The target is the large ribosomal subunit protein uL29 from Candidatus Jorgensenbacteria, or possibly one domain of it. Its site is a mostly helical surface that mixes charged and hydrophobic side chains. The binder is a nanobody, numbered here sequentially along its chain. All structures and binding outcomes in this document were computed, not measured.

Target sequence: MKKNEFKEFKSKPLAELERAIADLEEKGAVLKLDVASGKIKSLKELRAVRKSIAQINTLITQKSAIARQDK

Starting nanobody: QVQLQESGGGLVQAGGSLRLSCATSTHILSTRSMAWFRQAPGKEREFVAVLYRTGGITDYANSVKNRFTISRDNAKNTVYLQMNSLKPEDTAVYYCAAGRRGSRPYDVSGVANWGQGTQVTVSS

This is the structural model for those sequences.
Amino acid sequence: MKKNEFKEFKSKPLAELERAIADLEEKGAVLKLDVASGKIKSLKELRAVRKSIAQINTLITQKSAIARQDK
Amino acid sequence: QVQLQESGGGLVQAGGSLRLSCATSTHILSTRSMAWFRQAPGKEREFVAVLYRTGGITDYANSVKNRFTISRDNAKNTVYLQMNSLKPEDTAVYYCAAGRRGSRPYDVSGVANWGQGTQVTVSS
């Protein structure tokens, strides 16, 4: 995802990050089927979706680790 | 049967703001991606904005990014499009759309249900 979009996600609570993952996984599933059916231009979008999922999962892990440390 | 009713269109000066509303006849906002499209005279209907099913992700056409904001109010069964910094190029009929599950809601072919449209005219 773009730098400005990523900054917005960094400040979001865990529940919103989890909703974003759910939506991105559904978007990715549609794009994966498109690529399998030969829609090659969907491959760039699929890679961008996968990158966004990885970035948001990293944020979830970081926020969860901080919460455990503060206990 | 899903029914979508747009409102809030009108005439506005360039640089102005307008908020479109899309009332739904059923509780579909938590089960569908919701989108706005627009169509200028003599042009194809084009994607404007989408709010994905859980409300966790939005996407925008490059031409409206940072000026338009899609949102929803599930209690009112309503989707909104806040349009700021309007330009004459934004003049079009704006359509509310409900996406088909398993399809791309930012493509016309991925839309299951359309509203009737509301005219937005931006004068210079």

In the starting model, the binder's CDR2 loop lay along the target helix running from Arg19 to Lys27. Binder Thr54, Gly56 and Ile57 hydrogen-bonded to target Asp23, while binder Arg53 and Asp59 formed salt bridges with target Glu26 and Lys27, respectively. From CDR3, Arg104 reached the target's Val30, Asp34 and Ser42.

## Round 1: Ile57Val and Ser103Gly

Ile57Val with Ser103Gly: a worse binder than the starting design, by prediction. Binder Ile57 had packed against the target's Phe9, Ala20, Asp23 and Leu24. Valine, one carbon smaller, kept the last three and the backbone hydrogen bond to Asp23 but did not reach Phe9. Binder position 103 only grazed target Val30, as serine or glycine. Reduced hydrophobic packing may explain the loss, though neither substitution was tested alone.

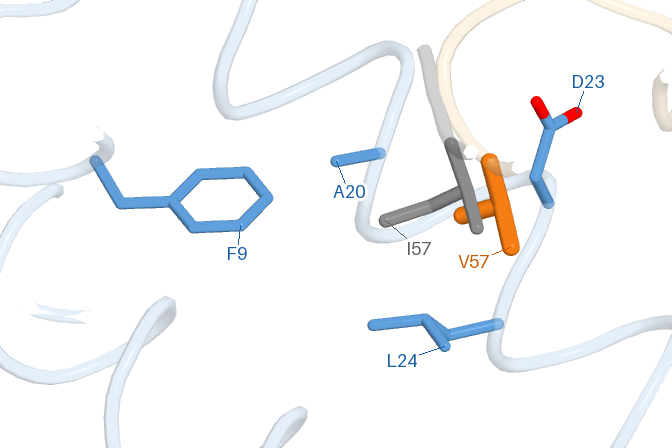
Ile57Val beside target Phe9, Ala20, Asp23 and Leu24, with the old side chain gray, the new one orange and the target's residues blue. Only one of the repeated predictions is pictured each time, with dashes for its possible hydrogen bonds; some don't hold up in repeat predictions, and the text doesn't count them.

## Round 2: Gly55Asp and Gly56Leu

Against the target, Gly55Asp with Gly56Leu made for a far worse predicted binder. Binder Gly55 had sat at the edge of target Asp23, and Gly56 had hydrogen-bonded to it through the backbone. The variant could not be placed reliably on the target. Side chains may have crowded this close approach, and the new aspartate may also have repelled Asp23.

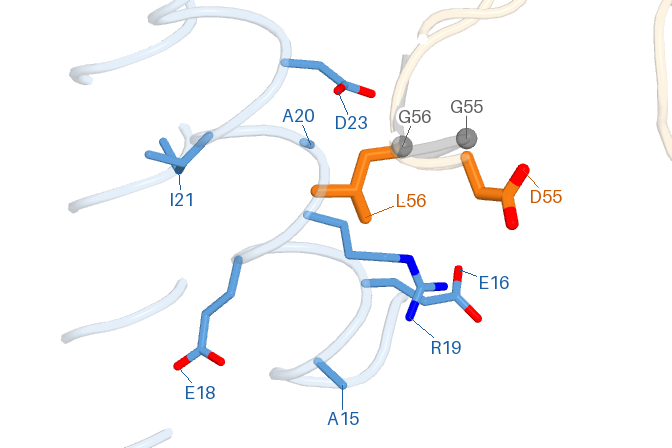
Gly55Asp and Gly56Leu laid onto the earlier design's pose, near target Arg19, Ala20 and Asp23.

## Round 3: Asp59Tyr

The computed binding call for Asp59Tyr was a large loss. Binder Asp59 had formed a salt bridge with target Lys27, which a neutral aromatic ring cannot do. No dependable model of the complex emerged, suggesting that the charge pair mattered, although tyrosine's bulk could also have interfered.

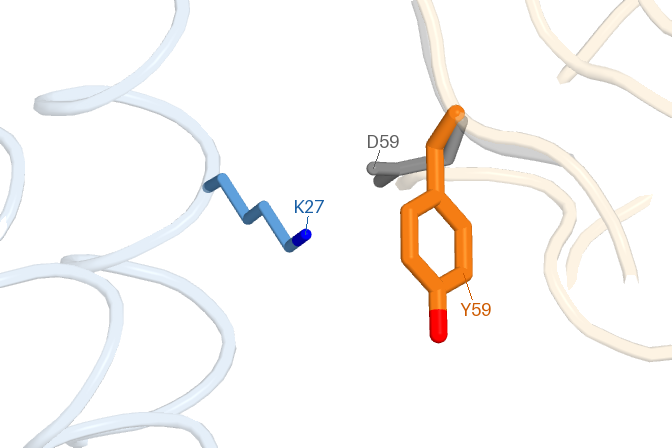
Asp59Tyr laid onto the earlier design's pose, beside target Lys27.

## Round 4: Tyr52Trp

The thing to know about Tyr52Trp is that it strengthened the predicted interaction with the target. Binder Tyr52 had rested against the target's Asp23 and Lys27; tryptophan kept both and added Glu26. Charged side chains have nonpolar stems, and the broader indole ring probably covered these more fully. This variant became the running best.

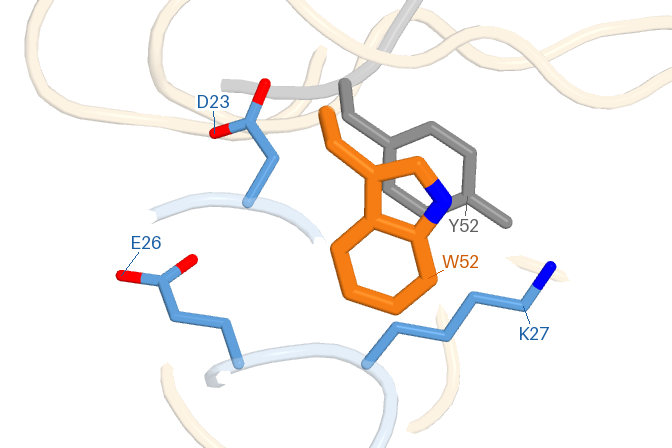
Tyr52Trp against target Asp23, Glu26 and Lys27.

## Round 5: Trp52Gln

Trp52Gln: a far worse predicted binder than the running best. The binder's ring had spanned target Asp23, Glu26 and Lys27, and with glutamine in its place the binding position became uncertain. Although a polar amide might seem suited to such charged neighbours, the position appeared to favor a broad, flat packing surface. Trp52 stayed.

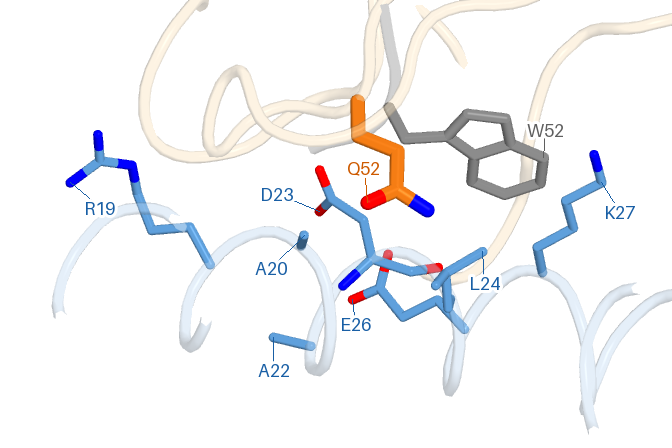
Trp52Gln laid onto the earlier design's pose, near target Asp23, Glu26 and Lys27.

## Round 6: Gly102Asp

Against the target, Gly102Asp was predicted to make a much poorer binder. Binder Gly102, in CDR3, had only brushed target Val30, yet the variant had no credible placement. So light a contact does not explain the result. The loop may have needed glycine's backbone freedom or been unable to accommodate the charge.

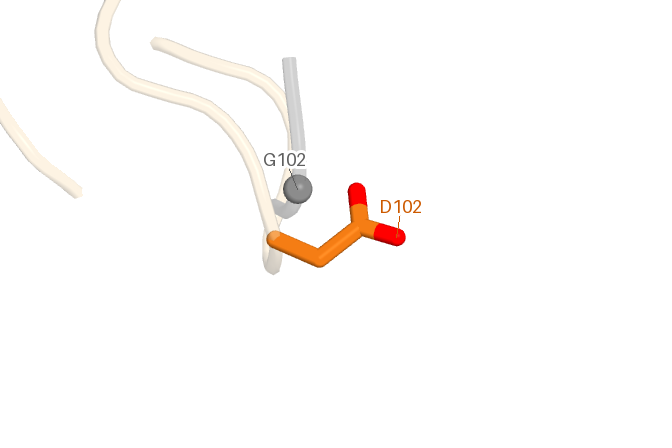
Gly102Asp laid onto the earlier design's pose, with no target residue close enough to be drawn.

## Round 7: Gly110Ser

The predicted binding call for Gly110Ser was a steep loss. Binder Gly110, also in CDR3, had made no consistent contact with the target, but even a small side chain here left the complex unresolved. The contacts offer no explanation, and an effect on the loop's shape is only a possibility.

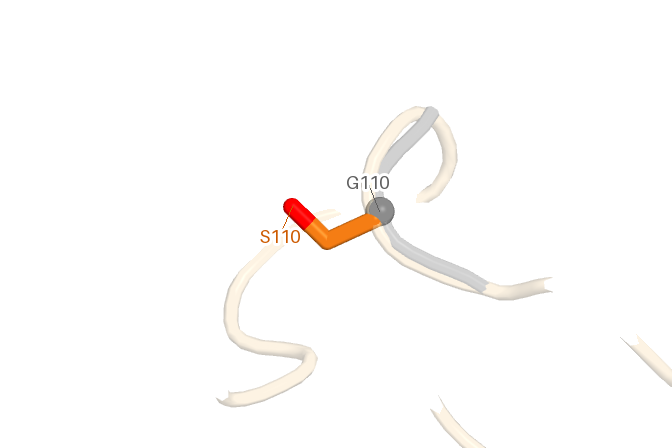
Gly110Ser laid onto the earlier design's pose, with no target residue near enough to show.

## Round 8: Gly55Leu and Asp59Thr

The thing to know about Gly55Leu with Asp59Thr is that the pair greatly weakened the modelled interaction. In the running best, binder Gly55 made a backbone hydrogen bond to target Asp23, and binder Asp59 paired with target Lys27. The variant yielded no trustworthy pose. Leucine may have crowded the loop, while threonine removed the charge, as tyrosine had in round 3. Either could have been enough.

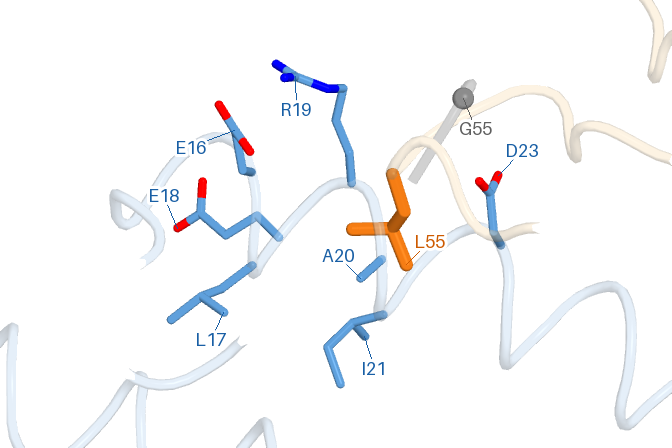
Gly55Leu laid onto the earlier design's pose, near target Arg19, Ala20 and Asp23.

## Round 9: Gly55Leu and Tyr106Phe

Gly55Leu with Tyr106Phe: a much worse binder, as computed. Binder Tyr106, in CDR3, had only skimmed the target's Lys27 and Glu45, and phenylalanine merely removed its hydroxyl. Once more the nanobody could not be positioned with confidence. Leucine was the likelier cause, since it replaced a glycine bonded to target Asp23, but the pairing left that unproven.

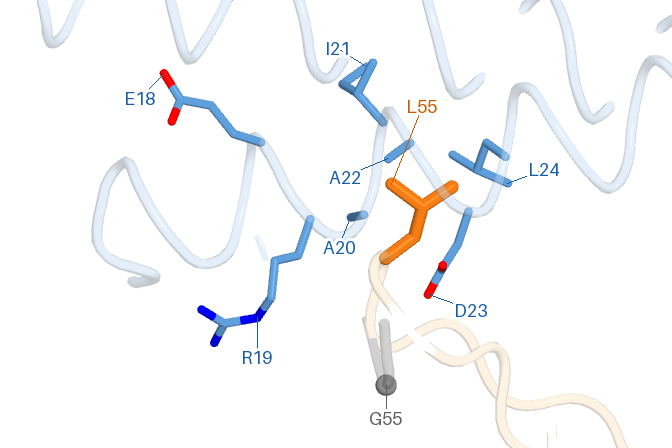
Gly55Leu laid onto the earlier design's pose, with target Arg19, Ala22 and Asp23 among the residues drawn.

## Round 10: Gly55Arg and Ile57Ser

Against the target, Gly55Arg with Ile57Ser made for a far weaker predicted binder. Both binder residues had offered backbone hydrogen bonds to target Asp23, and in the running best Ile57 also packed on Ala20, Asp23 and Leu24. No reliable pose was found. Serine supplies little hydrophobic surface, and arginine may have been too large for the glycine's place, despite carrying a charge opposite to Asp23.

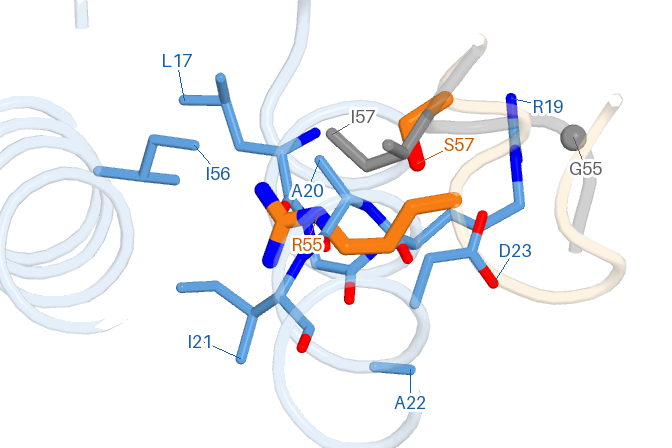
Gly55Arg and Ile57Ser laid onto the earlier design's pose, near target Arg19, Ala20 and Asp23.

## Round 11: Thr54Glu

The computed binding call for Thr54Glu was a heavy loss. Binder Thr54 had packed against target Arg19 and Asp23, hydrogen-bonding to the backbone of Arg19 and, through both side chain and backbone, to Asp23. The glutamate variant had no convincing placement. Repulsion from the target's Asp23 and Glu26 plausibly outweighed any attraction to Arg19.

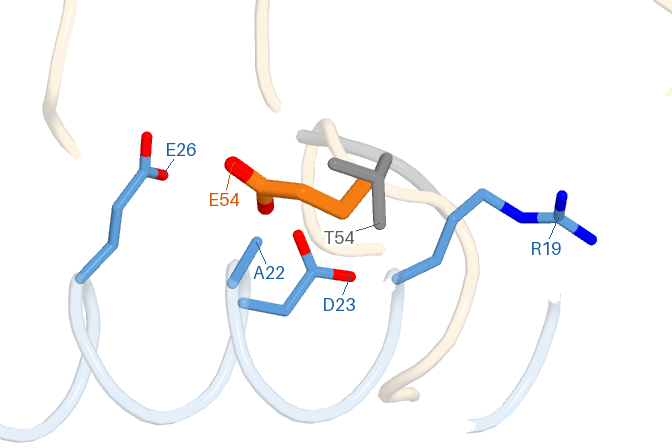
Thr54Glu laid onto the earlier design's pose, beside target Arg19, Ala22, Asp23 and Glu26.

## Round 12: Thr54Ile and Gly56Asn

The thing to know about Thr54Ile with Gly56Asn is that together they sharply weakened predicted binding. Isoleucine put a purely hydrophobic side chain by the target's Arg19 and Asp23, and asparagine added bulk where binder Gly56 had bonded to Asp23 through its backbone. The complex could not be modelled with confidence, and the two effects could not be separated.

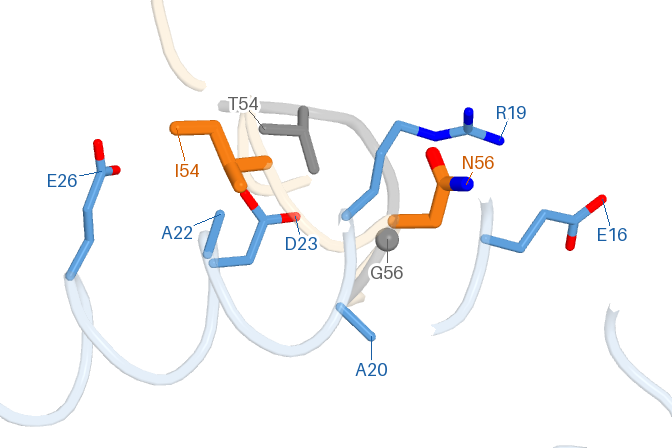
Thr54Ile and Gly56Asn laid onto the earlier design's pose, near target Arg19, Ala20, Asp23 and Glu26.

## Round 13: Ile57Arg

Ile57Arg: a far worse binder in the prediction. Binder Ile57 had covered the target's Ala20 and Leu24 alongside Asp23, and the arginine variant settled into no dependable pose. A long, charged side chain probably suited this small hydrophobic patch poorly. With the valine and serine variants, the result pointed to a preference for isoleucine's size and nonpolar character.

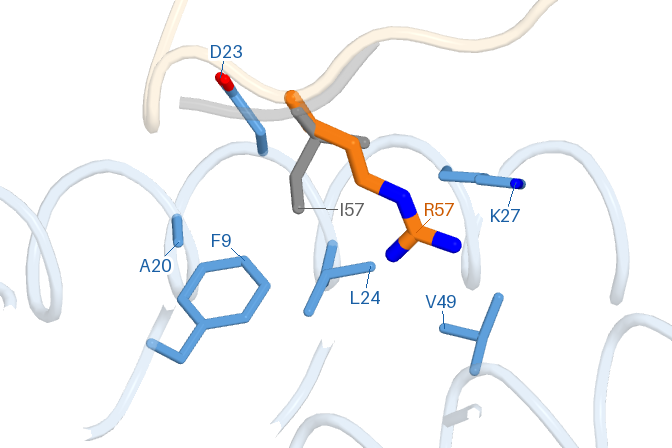
Ile57Arg laid onto the earlier design's pose, near target Phe9, Ala20, Asp23, Leu24 and Lys27.

## Round 14: Tyr106Met

Against the target, Tyr106Met made for a better predicted binder. The binder's tyrosine had lain at the fringe of target Lys27 and Glu45, whereas methionine made no lasting target contact. Binder Trp52 also lost its packing on target Glu26. The contacts therefore do not account for the gain; a more flexible side chain may have let CDR3 settle more comfortably. The running best now carried Trp52 and Met106.

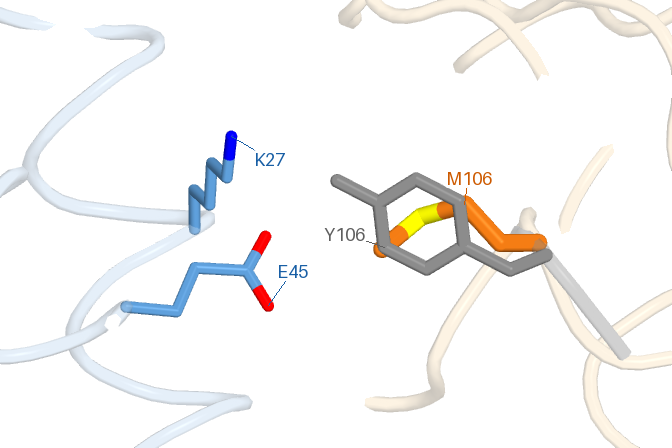
Tyr106Met near target Lys27 and Glu45.

## Round 15: Gly56Arg

The predicted binding call for Gly56Arg was a large loss. Binder Gly56 had hydrogen-bonded through its backbone to target Asp23, and with arginine there the pose became unreliable. Because this substitution came alone, it supported what the leucine and asparagine variants had only suggested: the position seemed to need glycine's small size or backbone flexibility.

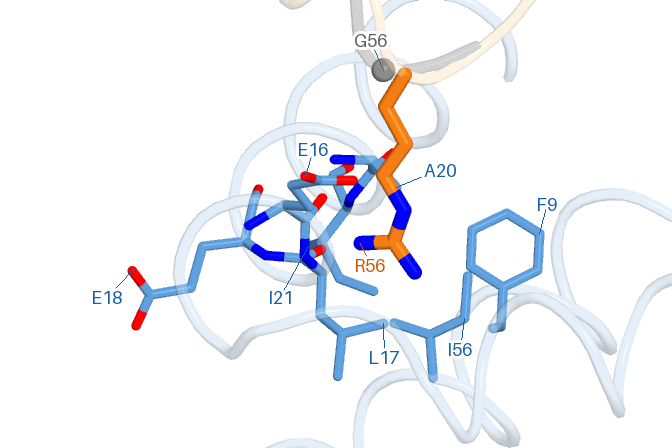
Gly56Arg laid onto the earlier design's pose, near target Phe9, Glu16, Leu17 and Ala20.

## Round 16: Thr54Gln and Arg104Ser

The thing to know about Thr54Gln with Arg104Ser is that the pair strengthened the predicted interaction. Binder Gln54 kept the packing on target Arg19 and Asp23 and the backbone hydrogen bond to Asp23, but lost threonine's other hydrogen bonds. Binder Ser104 gave up arginine's salt bridge with target Asp34 and only grazed Val30. Meanwhile, binder Trp52 regained its packing on target Glu26.

These contacts do not clearly explain the gain, and neither substitution can be credited alone. Glutamine is close to glutamate in shape, however, which supported the inference that charge was the difficulty in round 11. Both substitutions entered the running best.

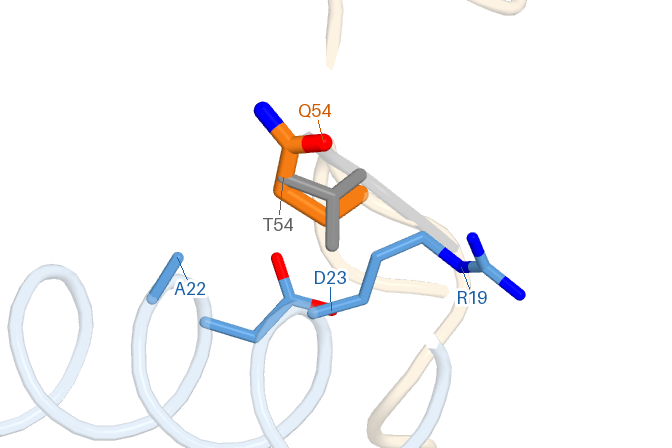
Thr54Gln beside target Arg19, Ala22 and Asp23.

## The resulting design

The best design overall came from round 16 and carried Tyr52Trp, Thr54Gln, Arg104Ser and Tyr106Met. It was predicted to bind far better than the starting nanobody, with a confidently modelled interface.

Final nanobody: QVQLQESGGGLVQAGGSLRLSCATSTHILSTRSMAWFRQAPGKEREFVAVLWRQGGITDYANSVKNRFTISRDNAKNTVYLQMNSLKPEDTAVYYCAAGRRGSSPMDVSGVANWGQGTQVTVSS

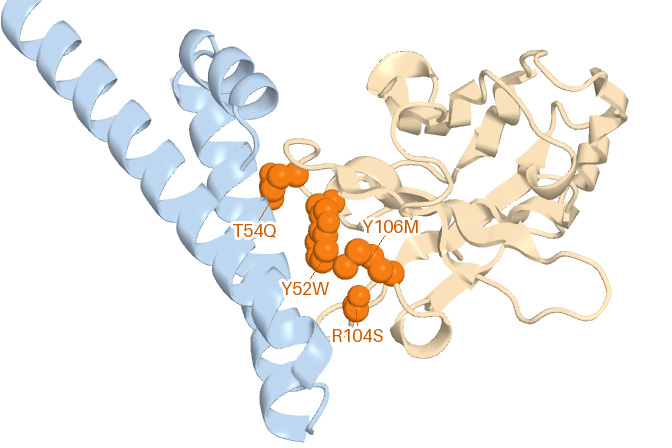
The whole final complex, with the target pale blue, the binder pale orange and side chains that differ from the start shown as orange spheres.

## What the target wants from a binder

The predictions favored an interface carried by CDR2 and centred on target Asp23, which took backbone hydrogen bonds from binder residues 53 through 57. Glycine at binder positions 55 and 56 appeared to permit that close fit, although position 55 was never changed alone. Around this core, they favored a broad aromatic at 52, with tryptophan preferred, over the target's Asp23, Glu26 and Lys27. Binder position 54 suited a neutral polar residue, and 57 suited isoleucine against target Ala20 and Leu24. Two salt bridges persisted: binder Asp59 with target Lys27, and binder Arg53, which was never varied, with target Glu26.

In CDR3, the predictions favored glycine at 102 and 110 and methionine over tyrosine at 106, while the salt bridge from 104 appeared dispensable. Like charges remained close between binder Asp59 and target Glu45, binder Lys65 and target Lys2, and binder Asp107 and target Asp34; whether relieving them would help was not established.

On the binder, the predictions argued against adding side chains at those four glycines, replacing the ring at 52, putting a negative charge at 54, shrinking or charging 57, and neutralizing 59.